# Reviewing a minibinder against a bacterial DUF2267 protein

A lone phenylalanine stands out at the site chosen on this bacterial DUF2267 domain-containing protein. Beside it runs a stretch of methionines, bordered by arginines, lysines and a few acidic residues. The binder is a 90-residue helical miniprotein. Every structure and every change in binding described here is computed, not measured.

Target sequence: MRGEIQRGRIAMDDQAFFHEVSERVACDMRRAEALTFAVFQELRDRITPKEANDVAAQLPKRLKMMWMSLDRPNRQVRRVHMQEFIGEVRRMAGLADDAEAERAVAAVFAALQKLLGSPSGQEGEAWDIMSQLPKDLKKLWMEAGRKSGGPSGTQFGA

Starting binder: HETPKEFVSEYRYLFRMVLKAPGIEIEPVKEEVEKFNKKLEEVLEELEKVKDEEELEEKKEEMEDELAEEFMKQLEKARERYEEYMEKAR

A model of the two together, with the target as the first chain:
Amino acid sequence: MRGEIQRGRIAMDDQAFFHEVSERVACDMRRAEALTFAVFQELRDRITPKEANDVAAQLPKRLKMMWMSLDRPNRQVRRVHMQEFIGEVRRMAGLADDAEAERAVAAVFAALQKLLGSPSGQEGEAWDIMSQLPKDLKKLWMEAGRKSGGPSGTQFGA
Amino acid sequence: HETPKEFVSEYRYLFRMVLKAPGIEIEPVKEEVEKFNKKLEEVLEELEKVKDEEELEEKKEEMEDELAEEFMKQLEKARERYEEYMEKAR
């Protein structure tokens, strides 16, 4: 019942998630998938295996498979500064510069917040992810949710 | 909403992307790719039998459970084969 209500209320399925990323980056859907994977890979370095499993339980099927495909038996949580996070996303996704990579990361963060709930108004896995980020990435996460959601007017209950 | 062919195509792309992004070459693990592709063809056949739009969506959900199992199975096998391939190529 809970899942049915979320699906009927524009609960984000995989296509809606990738479309959200594609619109925010101004790219095609395949590019949005690749950007999402790159960001997911870097996020997995920042959270514990237990938290990663909790996140997986909240993801739609294709995103869940993408997320779970990043499980490694020897993965260890690493404290990675924002610049390294951005740089790895840029390298993996073949982006032109760090500014483009930062926009892609912000787009995926914003889409994740819509999928998993807003840290400002909701308890849940979005808040748990944000709380595990270092200060500079936490700031980017929070700004991505606020700025990206404002222009269309659909995010504030209208 | 996705046609059966679009639905299957998205999973085909996802499997290959998940393999290629961390640097796995497809040729050494083509057997696992082909086994997943075979499962995708079976799913396509099942979905194309369904005419009712609501029934189709329910069937997609059922098939996604089967696809998830096969996806993770073949992904793990491909990674194991690739590790062996890289170890022997050393």
């Amino acid at each position: 019942m809970r899942g049915e209500i979320q699906r009927g209320r524009i609960a984000m399925d995989d296509q809606a998630f990738f479309h959200e990323v594609s619109e925010r980056v101004a790219c095609d859907m395949r590019r949005a998938e690749a950007l999402t994977f790159a960001v997911f890979q870097e996020l997995r370095d920042r959270i514990t295996p237990k938290e990663a499993n909790d996140v997986a339980a909240q993801l739609p099927k294709r995103l869940k498979m993408m997320w779970m495909s990043l499980d490694r038996p020897n993965r260890q949580v690493r404290r990675v500064h924002m610049q390294e996070f951005i740089g790895e996303v840029r390298r993996m996704a073949g982006l032109a510069d760090d500014a483009e990579a930062e926009r892609a990361v912000a787009a995926v963060f914003a889409a994740l917040q819509k999928l998993l709930g807003s840290p400002s108004g909701q308890e849940g896995e979005a808040w748990d992810i944000m709380s595990q980020l270092p200060k500079d990435l936490k700031k980017l996460w929070m700004e991505a949710g606020r700025k990206s959601g404002g222009p269309s007017g659909t995010q504030f209950g209208a | 909403h996705e046609t059966p062919k679009e639905f299957v195509s998205e999973y085909r792309y996802l499997f290959r992307m998940v393999l290629k992004a961390p640097g796995i070459e497809i040729e050494p693990v083509k057997e696992e790719v082909e086994k997943f592709n075979k499962k995708l063809e079976e799913v396509l056949e099942e979905l194309e039998k369904v005419k009712d739009e609501e029934e189709l969506e329910e069937k997609k959900e059922e098939m996604e459970d089967e696809l998830a199992e096969e996806f993770m199975k073949q992904l793990e096998k491909a990674r194991e084969r690739y590790e062996e391939y890289m170890e022997k190529a050393r």

The binder's first helix lies across target Arg30, Glu33, Phe37, Arg62, Met65 and Met66. Its third helix follows target Lys61, Met65, Met68 and Ser69. Each round edits the best design so far, called the template, and is judged against it.

## Round 1: Y13E/A68E

Binder Tyr13, in the first helix, rests against target Arg30 and Glu33, while Ala68, in the third, meets target Met65. Both become glutamate. The prediction for Y13E/A68E is severely impaired binding, and the template stays.

The variant cannot be placed reliably on the target. One new carboxylate would sit near target Glu33 and the other against a methionine, so charge repulsion and lost nonpolar contact are both plausible causes.

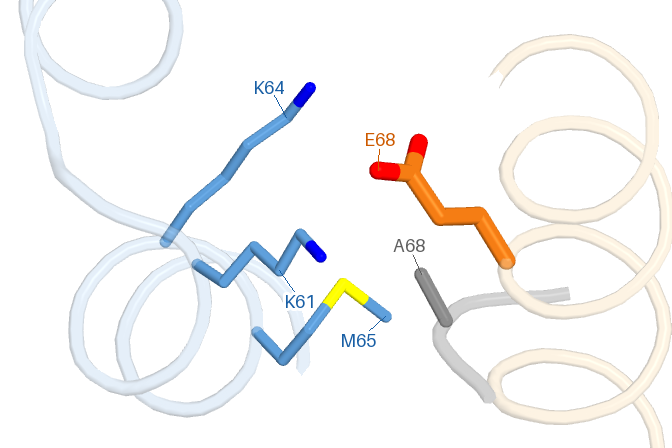
A68E beside target Lys61, Lys64 and Met65, with the old side chain gray, the new one orange and target residues blue. Here and below, any dashes link polar atoms that lie close in one sampled model; the description keeps to bonds found in a majority of the models.

## Round 2: A21G/P22L

In the first helix, binder Ala21 touches target Phe37, and Pro22 has no lasting target contact. The A21G/P22L binder is predicted to outperform the template and takes its place.

Leu22 now lies against target Phe37, while Gly21 only grazes Phe37, Gln41 and Met92. Binder Tyr13 gains a hydrogen bond to the backbone of target Arg30, and Met17 reaches target Met66, though Val18 leaves target Ser69. Glycine may let the helix settle closer while leucine supplies nonpolar surface, but neither edit is tested alone.

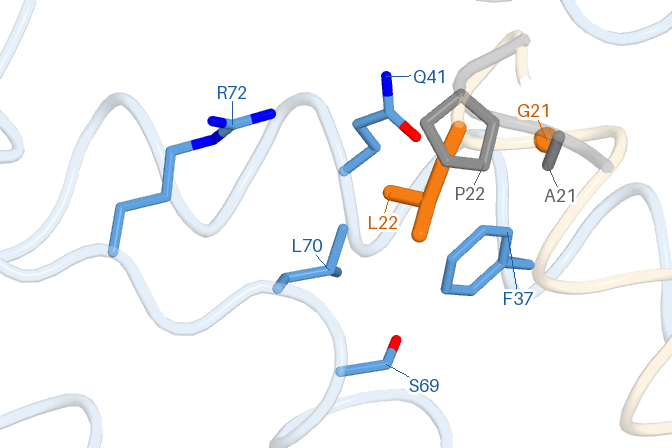
P22L and A21G near target Phe37, Gln41, Ser69 and Leu70.

## Round 3: E10R/V18H

Binder Glu10 forms salt bridges with target Arg30 and Arg62, and Val18, two turns along the helix, contacts target Phe37. The E10R/V18H variant probably binds far less strongly, according to the prediction, and is dropped.

No dependable complex emerges. Arg10 would put a positive charge between target arginines, and His18 would bring a larger, polar ring to a hydrophobic contact. Either could be enough.

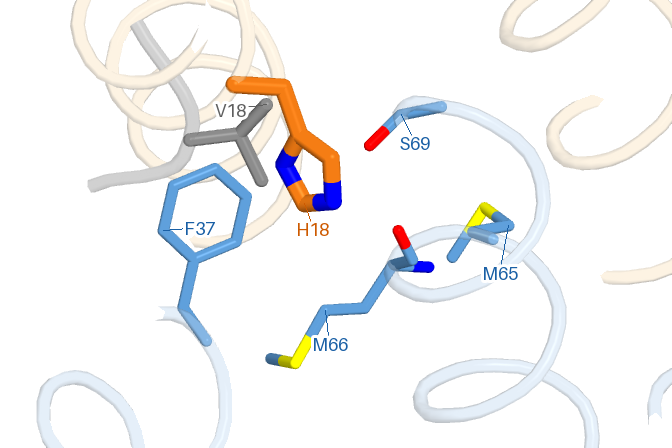
V18H among target Phe37, Met65, Met66 and Ser69.

## Round 4: Y11E/G21I

Binder Tyr11 leans on target Arg62 and Met65, and Gly21 passes lightly over target Phe37. Predicted binding strength for Y11E/G21I seems much lower than for the template, which is retained.

The binding arrangement is uncertain. Glutamate might pair with target Arg62, but cannot replace an aromatic ring against Met65. Isoleucine may also be too bulky where the helix passes Phe37.

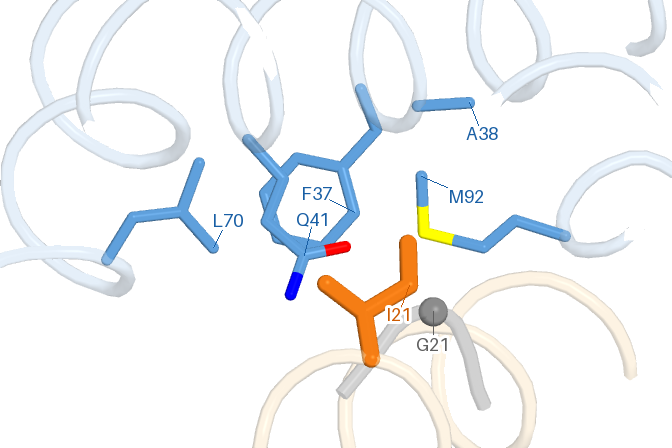
G21I near target Phe37, Ala38, Gln41 and Met92.

## Round 5: M17V/R79Q

Binder Met17 spans target Ala34, Phe37 and Met66. Arg79, in the third helix, sits close to the like charge of target Arg72. Variant M17V/R79Q behaves in the model as a binder roughly equivalent to the template and is not adopted.

Val17 keeps only target Phe37, but binder Val18 picks up Met66. Gln79 brushes target Arg72 without the repulsion. Small gains and losses may cancel, and neither original side chain appears indispensable.

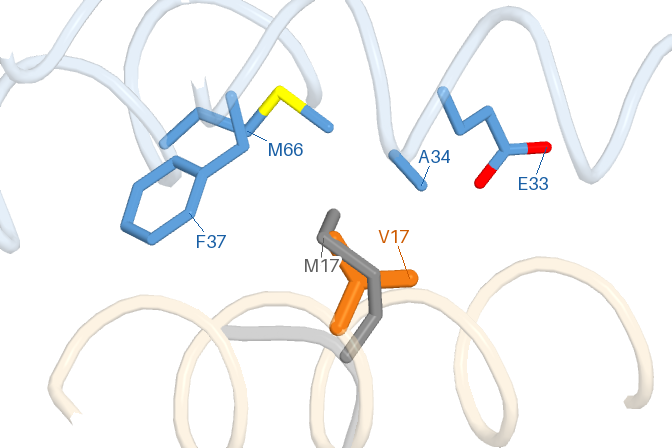
M17V facing target Glu33, Ala34, Phe37 and Met66.

## Round 6: F7M/M17N

Binder Phe7, early in the first helix, makes no regular target contact, while Met17 covers target Ala34, Phe37 and Met66. The model gives impaired binding for F7M/M17N, so the template stands.

Met7 skims target Arg62, and Asn17 only just reaches target Glu33 and Ala34. Binder Glu10 loses its salt bridge to Arg62, which pairs with binder Glu64 instead, and Tyr13 loses its hydrogen bond to target Arg30. A short polar amide probably covers this hydrophobic patch poorly, although F7M may contribute.

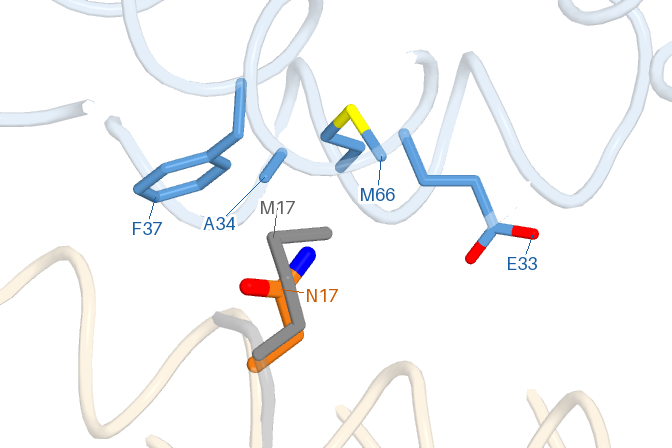
M17N beside target Glu33, Ala34, Phe37 and Met66.

## Round 7: G21S/A68F

Binder Gly21 makes only glancing contact around target Phe37, and Ala68 touches target Met65. The G21S/A68F binder is expected to underperform the template and is set aside.

Phe68 spreads across target Lys61, Lys64, Met65 and Met68. Ser21 presses against target Phe37, and binder Met17 loses target Met66. Even a small side chain at 21 may lift the first helix, though the two effects cannot be separated here. Broader contact does not guarantee a better design.

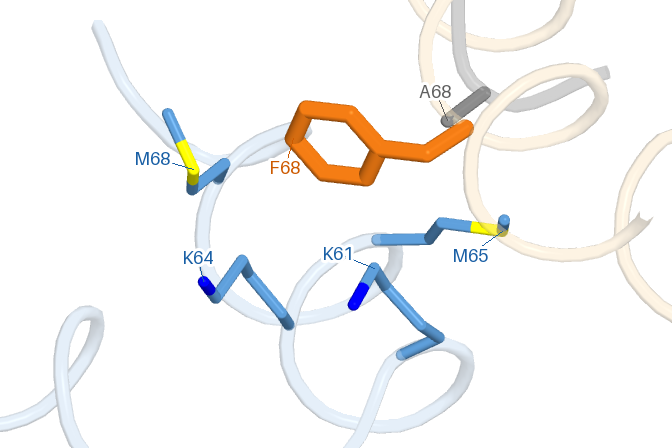
A68F against target Lys61, Lys64, Met65 and Met68.

## Round 8: L14R/E64L

Binder Leu14 sits mid-interface among target Arg62, Met65 and Met66, and Glu64, in the third helix, lies along target Lys61. In the model, L14R/E64L probably binds far more weakly, and neither edit is kept.

No trustworthy placement is found. Arg14 would force a charge between methionines and next to target Arg62, which seems the likelier problem. Leu64 also removes an acid beside a target lysine.

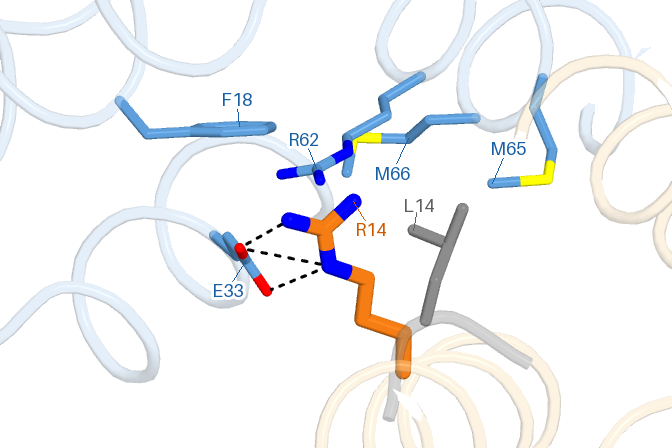
L14R surrounded by target Phe18, Glu33, Arg62, Met65 and Met66.

## Round 9: L67Y/F71I

Both positions are in the binder's third helix, where Leu67 grazes target Met65 and Phe71 rests on it. Computed binding strength for L67Y/F71I falls well below that of the template, which remains.

Tyr67 makes no consistent target contact, while Ile71 still meets Met65. Binder Ala68 loses that methionine, and Leu75 moves to it from target Ser69. The pattern suggests a shifted helix, perhaps because the edits alter the binder's own core. The contacts alone do not explain so large a drop.

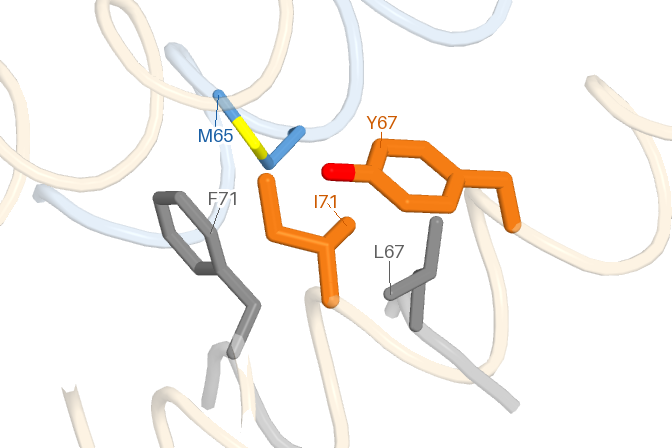
F71I and L67Y near target Met65.

## Round 10: E2Y/M17L

Binder Glu2, in the N-terminal loop, hydrogen-bonds to target Gln15, and Met17 contacts target Ala34, Phe37 and Met66. Variant E2Y/M17L behaves as an improved binder in the prediction and becomes the template.

Tyr2 trades the hydrogen bond for side-chain packing against Gln15, and Leu17 settles against target Glu33 and Ala34. Leucine favors a helix and is less flexible than methionine, which may suit this spot. The gain could come from either edit.

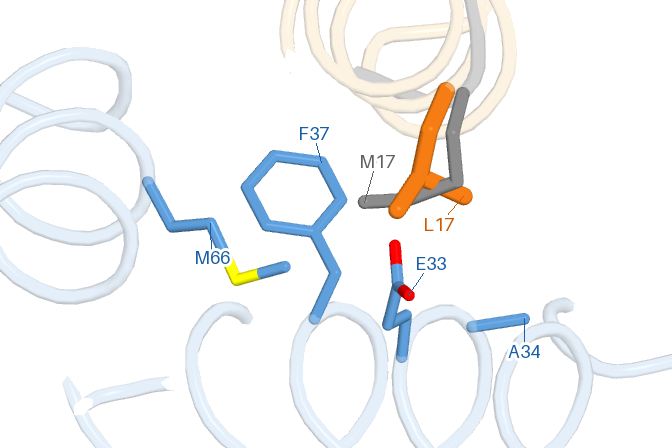
M17L beside target Glu33, Ala34, Phe37 and Met66.

## Round 11: E10D/A68F

Binder Glu10 bridges target Arg30 and Arg62, close to the like charge of target Glu33. Ala68 contacts target Met65. The computed result for E10D/A68F is improved binding, and both edits are carried forward.

Asp10 keeps the salt bridges, and Phe68 covers target Lys61, Lys64, Met65 and Met68. Binder Ser9 gains a hydrogen bond to target Arg30, and Met72 reaches Met65. The shorter acid may draw the first helix closer. Since A68F also appears in the unsuccessful round 7, its value seems to depend on the accompanying residues.

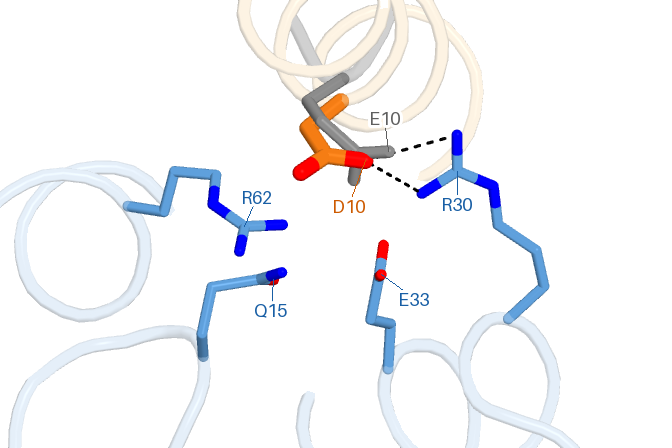
E10D among target Gln15, Arg30, Glu33 and Arg62.

## Round 12: L17Y/E64D

Binder Leu17 fits against target Glu33, Ala34 and Phe37. Glu64 lies along target Lys61, near the negative charge of target Asp14. The L17Y/E64D binder is predicted to fall far short of the template and is discarded.

The complex has no reliable geometry. Tyrosine may be too large for a space that accepts valine, methionine and leucine, although shortening the acid at 64 could also matter.

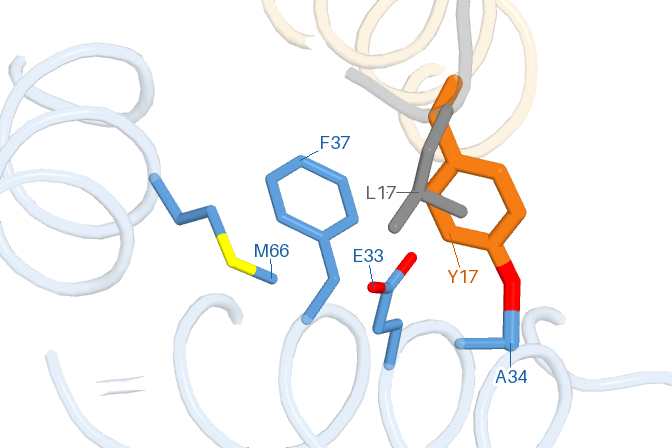
L17Y near target Glu33, Ala34, Phe37 and Met66.

## Round 13: F68T/F71H

Binder Phe68 covers target Lys61, Lys64, Met65 and Met68, and Phe71 also contacts Met65. The model suggests F68T/F71H probably binds about as strongly as the template, which stays.

Thr68 retains only Met65. His71 keeps Met65 and adds a hydrogen bond to target Ser69, which binder Val18 also reaches. That bond may offset the lost surface, so phenylalanine does not appear essential at either position.

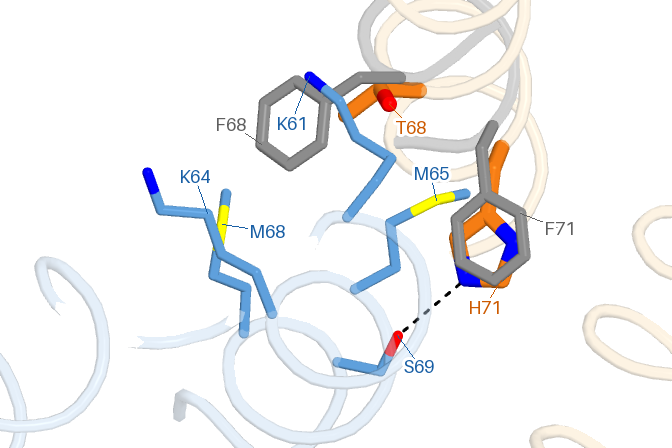
F68T and F71H along target Lys61, Lys64, Met65, Met68 and Ser69.

## Round 14: G21V/L22R

In this template, binder Gly21 skims target Phe37 and Gln41, and Leu22 lightly meets target Phe37, Ser69 and Leu70. Modelled binding strength for G21V/L22R seems far lower, and the template is unchanged.

Val21 sits against Phe37. Arg22 hydrogen-bonds to the backbone of target Ser69, binder Arg79 loses its own bond there, and Val18 gains contact with that serine. Crowding at 21 would fit the serine and isoleucine variants, though a charge at 22 may share the blame.

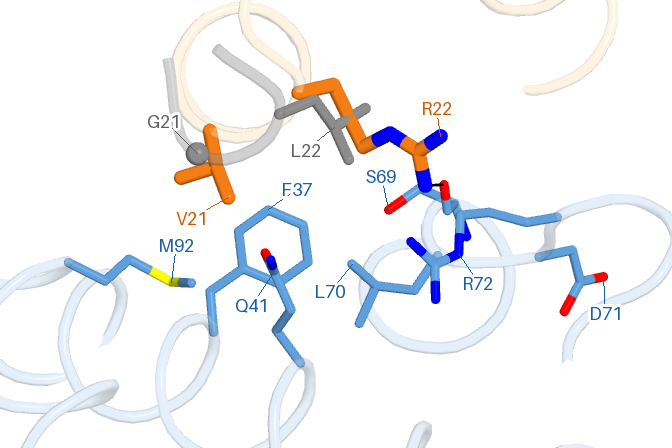
L22R and G21V near target Phe37, Gln41, Ser69, Leu70 and Arg72.

## Round 15: F71L/R79E

Binder Phe71 rests on target Met65, and Arg79 donates a hydrogen bond to the backbone of target Ser69. Variant F71L/R79E behaves computationally as a badly compromised binder and is not kept.

Leu71 hardly reaches Met65. Glu79 exchanges the backbone bond for a salt bridge with target Arg72, and binder Val18 picks up Ser69. An exposed salt bridge probably repays little of what is lost. Histidine at 71 is tolerated, whereas isoleucine and leucine both accompany large drops, hinting that a flat ring matters.

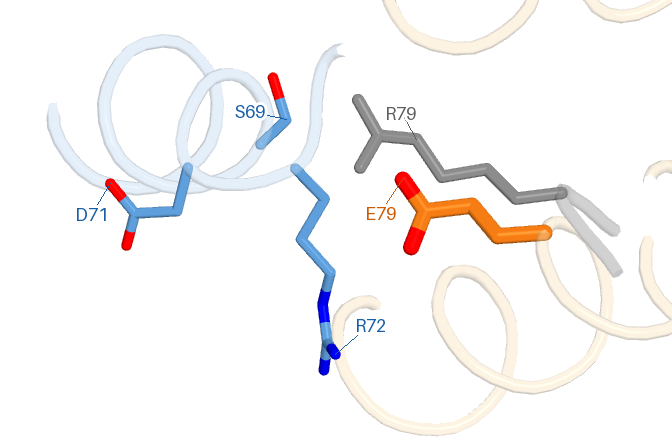
R79E beside target Ser69, Asp71 and Arg72.

## Round 16: V18R/E62S

Binder Val18 contacts target Phe37, while Glu62, in the third helix, has no persistent target partner. The prediction for V18R/E62S is sharply impaired binding, so the template holds.

No credible bound arrangement results. With position 62 outside the interface, the likelier cause is a long, charged arginine in a compact hydrophobic space, consistent with the V18H variant. Ser62 could also weaken its helix.

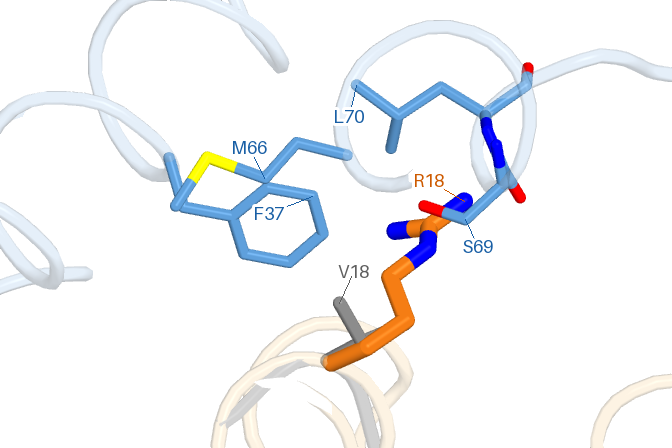
V18R, with the variant laid onto the earlier design's pose, near target Phe37, Met66, Ser69 and Leu70.

## The resulting design

The best design is the round 11 template, carrying E2Y/E10D/M17L/A21G/P22L/A68F. Its predicted binding is far better than that of the start, and its interface is modelled with confidence.

Final binder: HYTPKEFVSDYRYLFRLVLKGLGIEIEPVKEEVEKFNKKLEEVLEELEKVKDEEELEEKKEEMEDELFEEFMKQLEKARERYEEYMEKAR

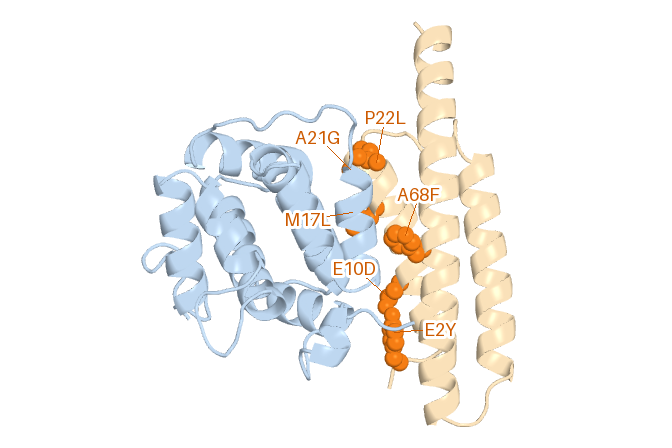
The whole final complex, with the target pale blue, the binder pale orange and side chains that differ from the start as orange spheres.

## What this target wants

Because all edits come in pairs, these preferences are inferences. The predictions favor a hydrophobic center: binder Tyr11 and Leu14 against target Met65 and Arg62, a medium aliphatic residue at 17, and compact Val18 against target Phe37. Glycine at 21, paired with Leu22, appears to leave room for that ring.

Along the third helix, they favor a ring at binder position 71 over target Met65, supported by Met72 and Leu75. Position 68 accepts alanine, threonine or phenylalanine, depending on context.

At the rim, the favored design places an acid at binder position 10 between target Arg30 and Arg62, with Ser9 and Tyr13 hydrogen-bonding to Arg30. Binder Glu61 pairs with target Arg2, and Asp65 with target Lys61. Binder Tyr2 meets target Gln15, and Arg79 bonds to the backbone of target Ser69.

The predictions argue against charges at binder positions 11, 13, 14 and 18, a positive charge at 10, a small polar or large aromatic residue at 17, added bulk at 21, and branched aliphatic residues at 71.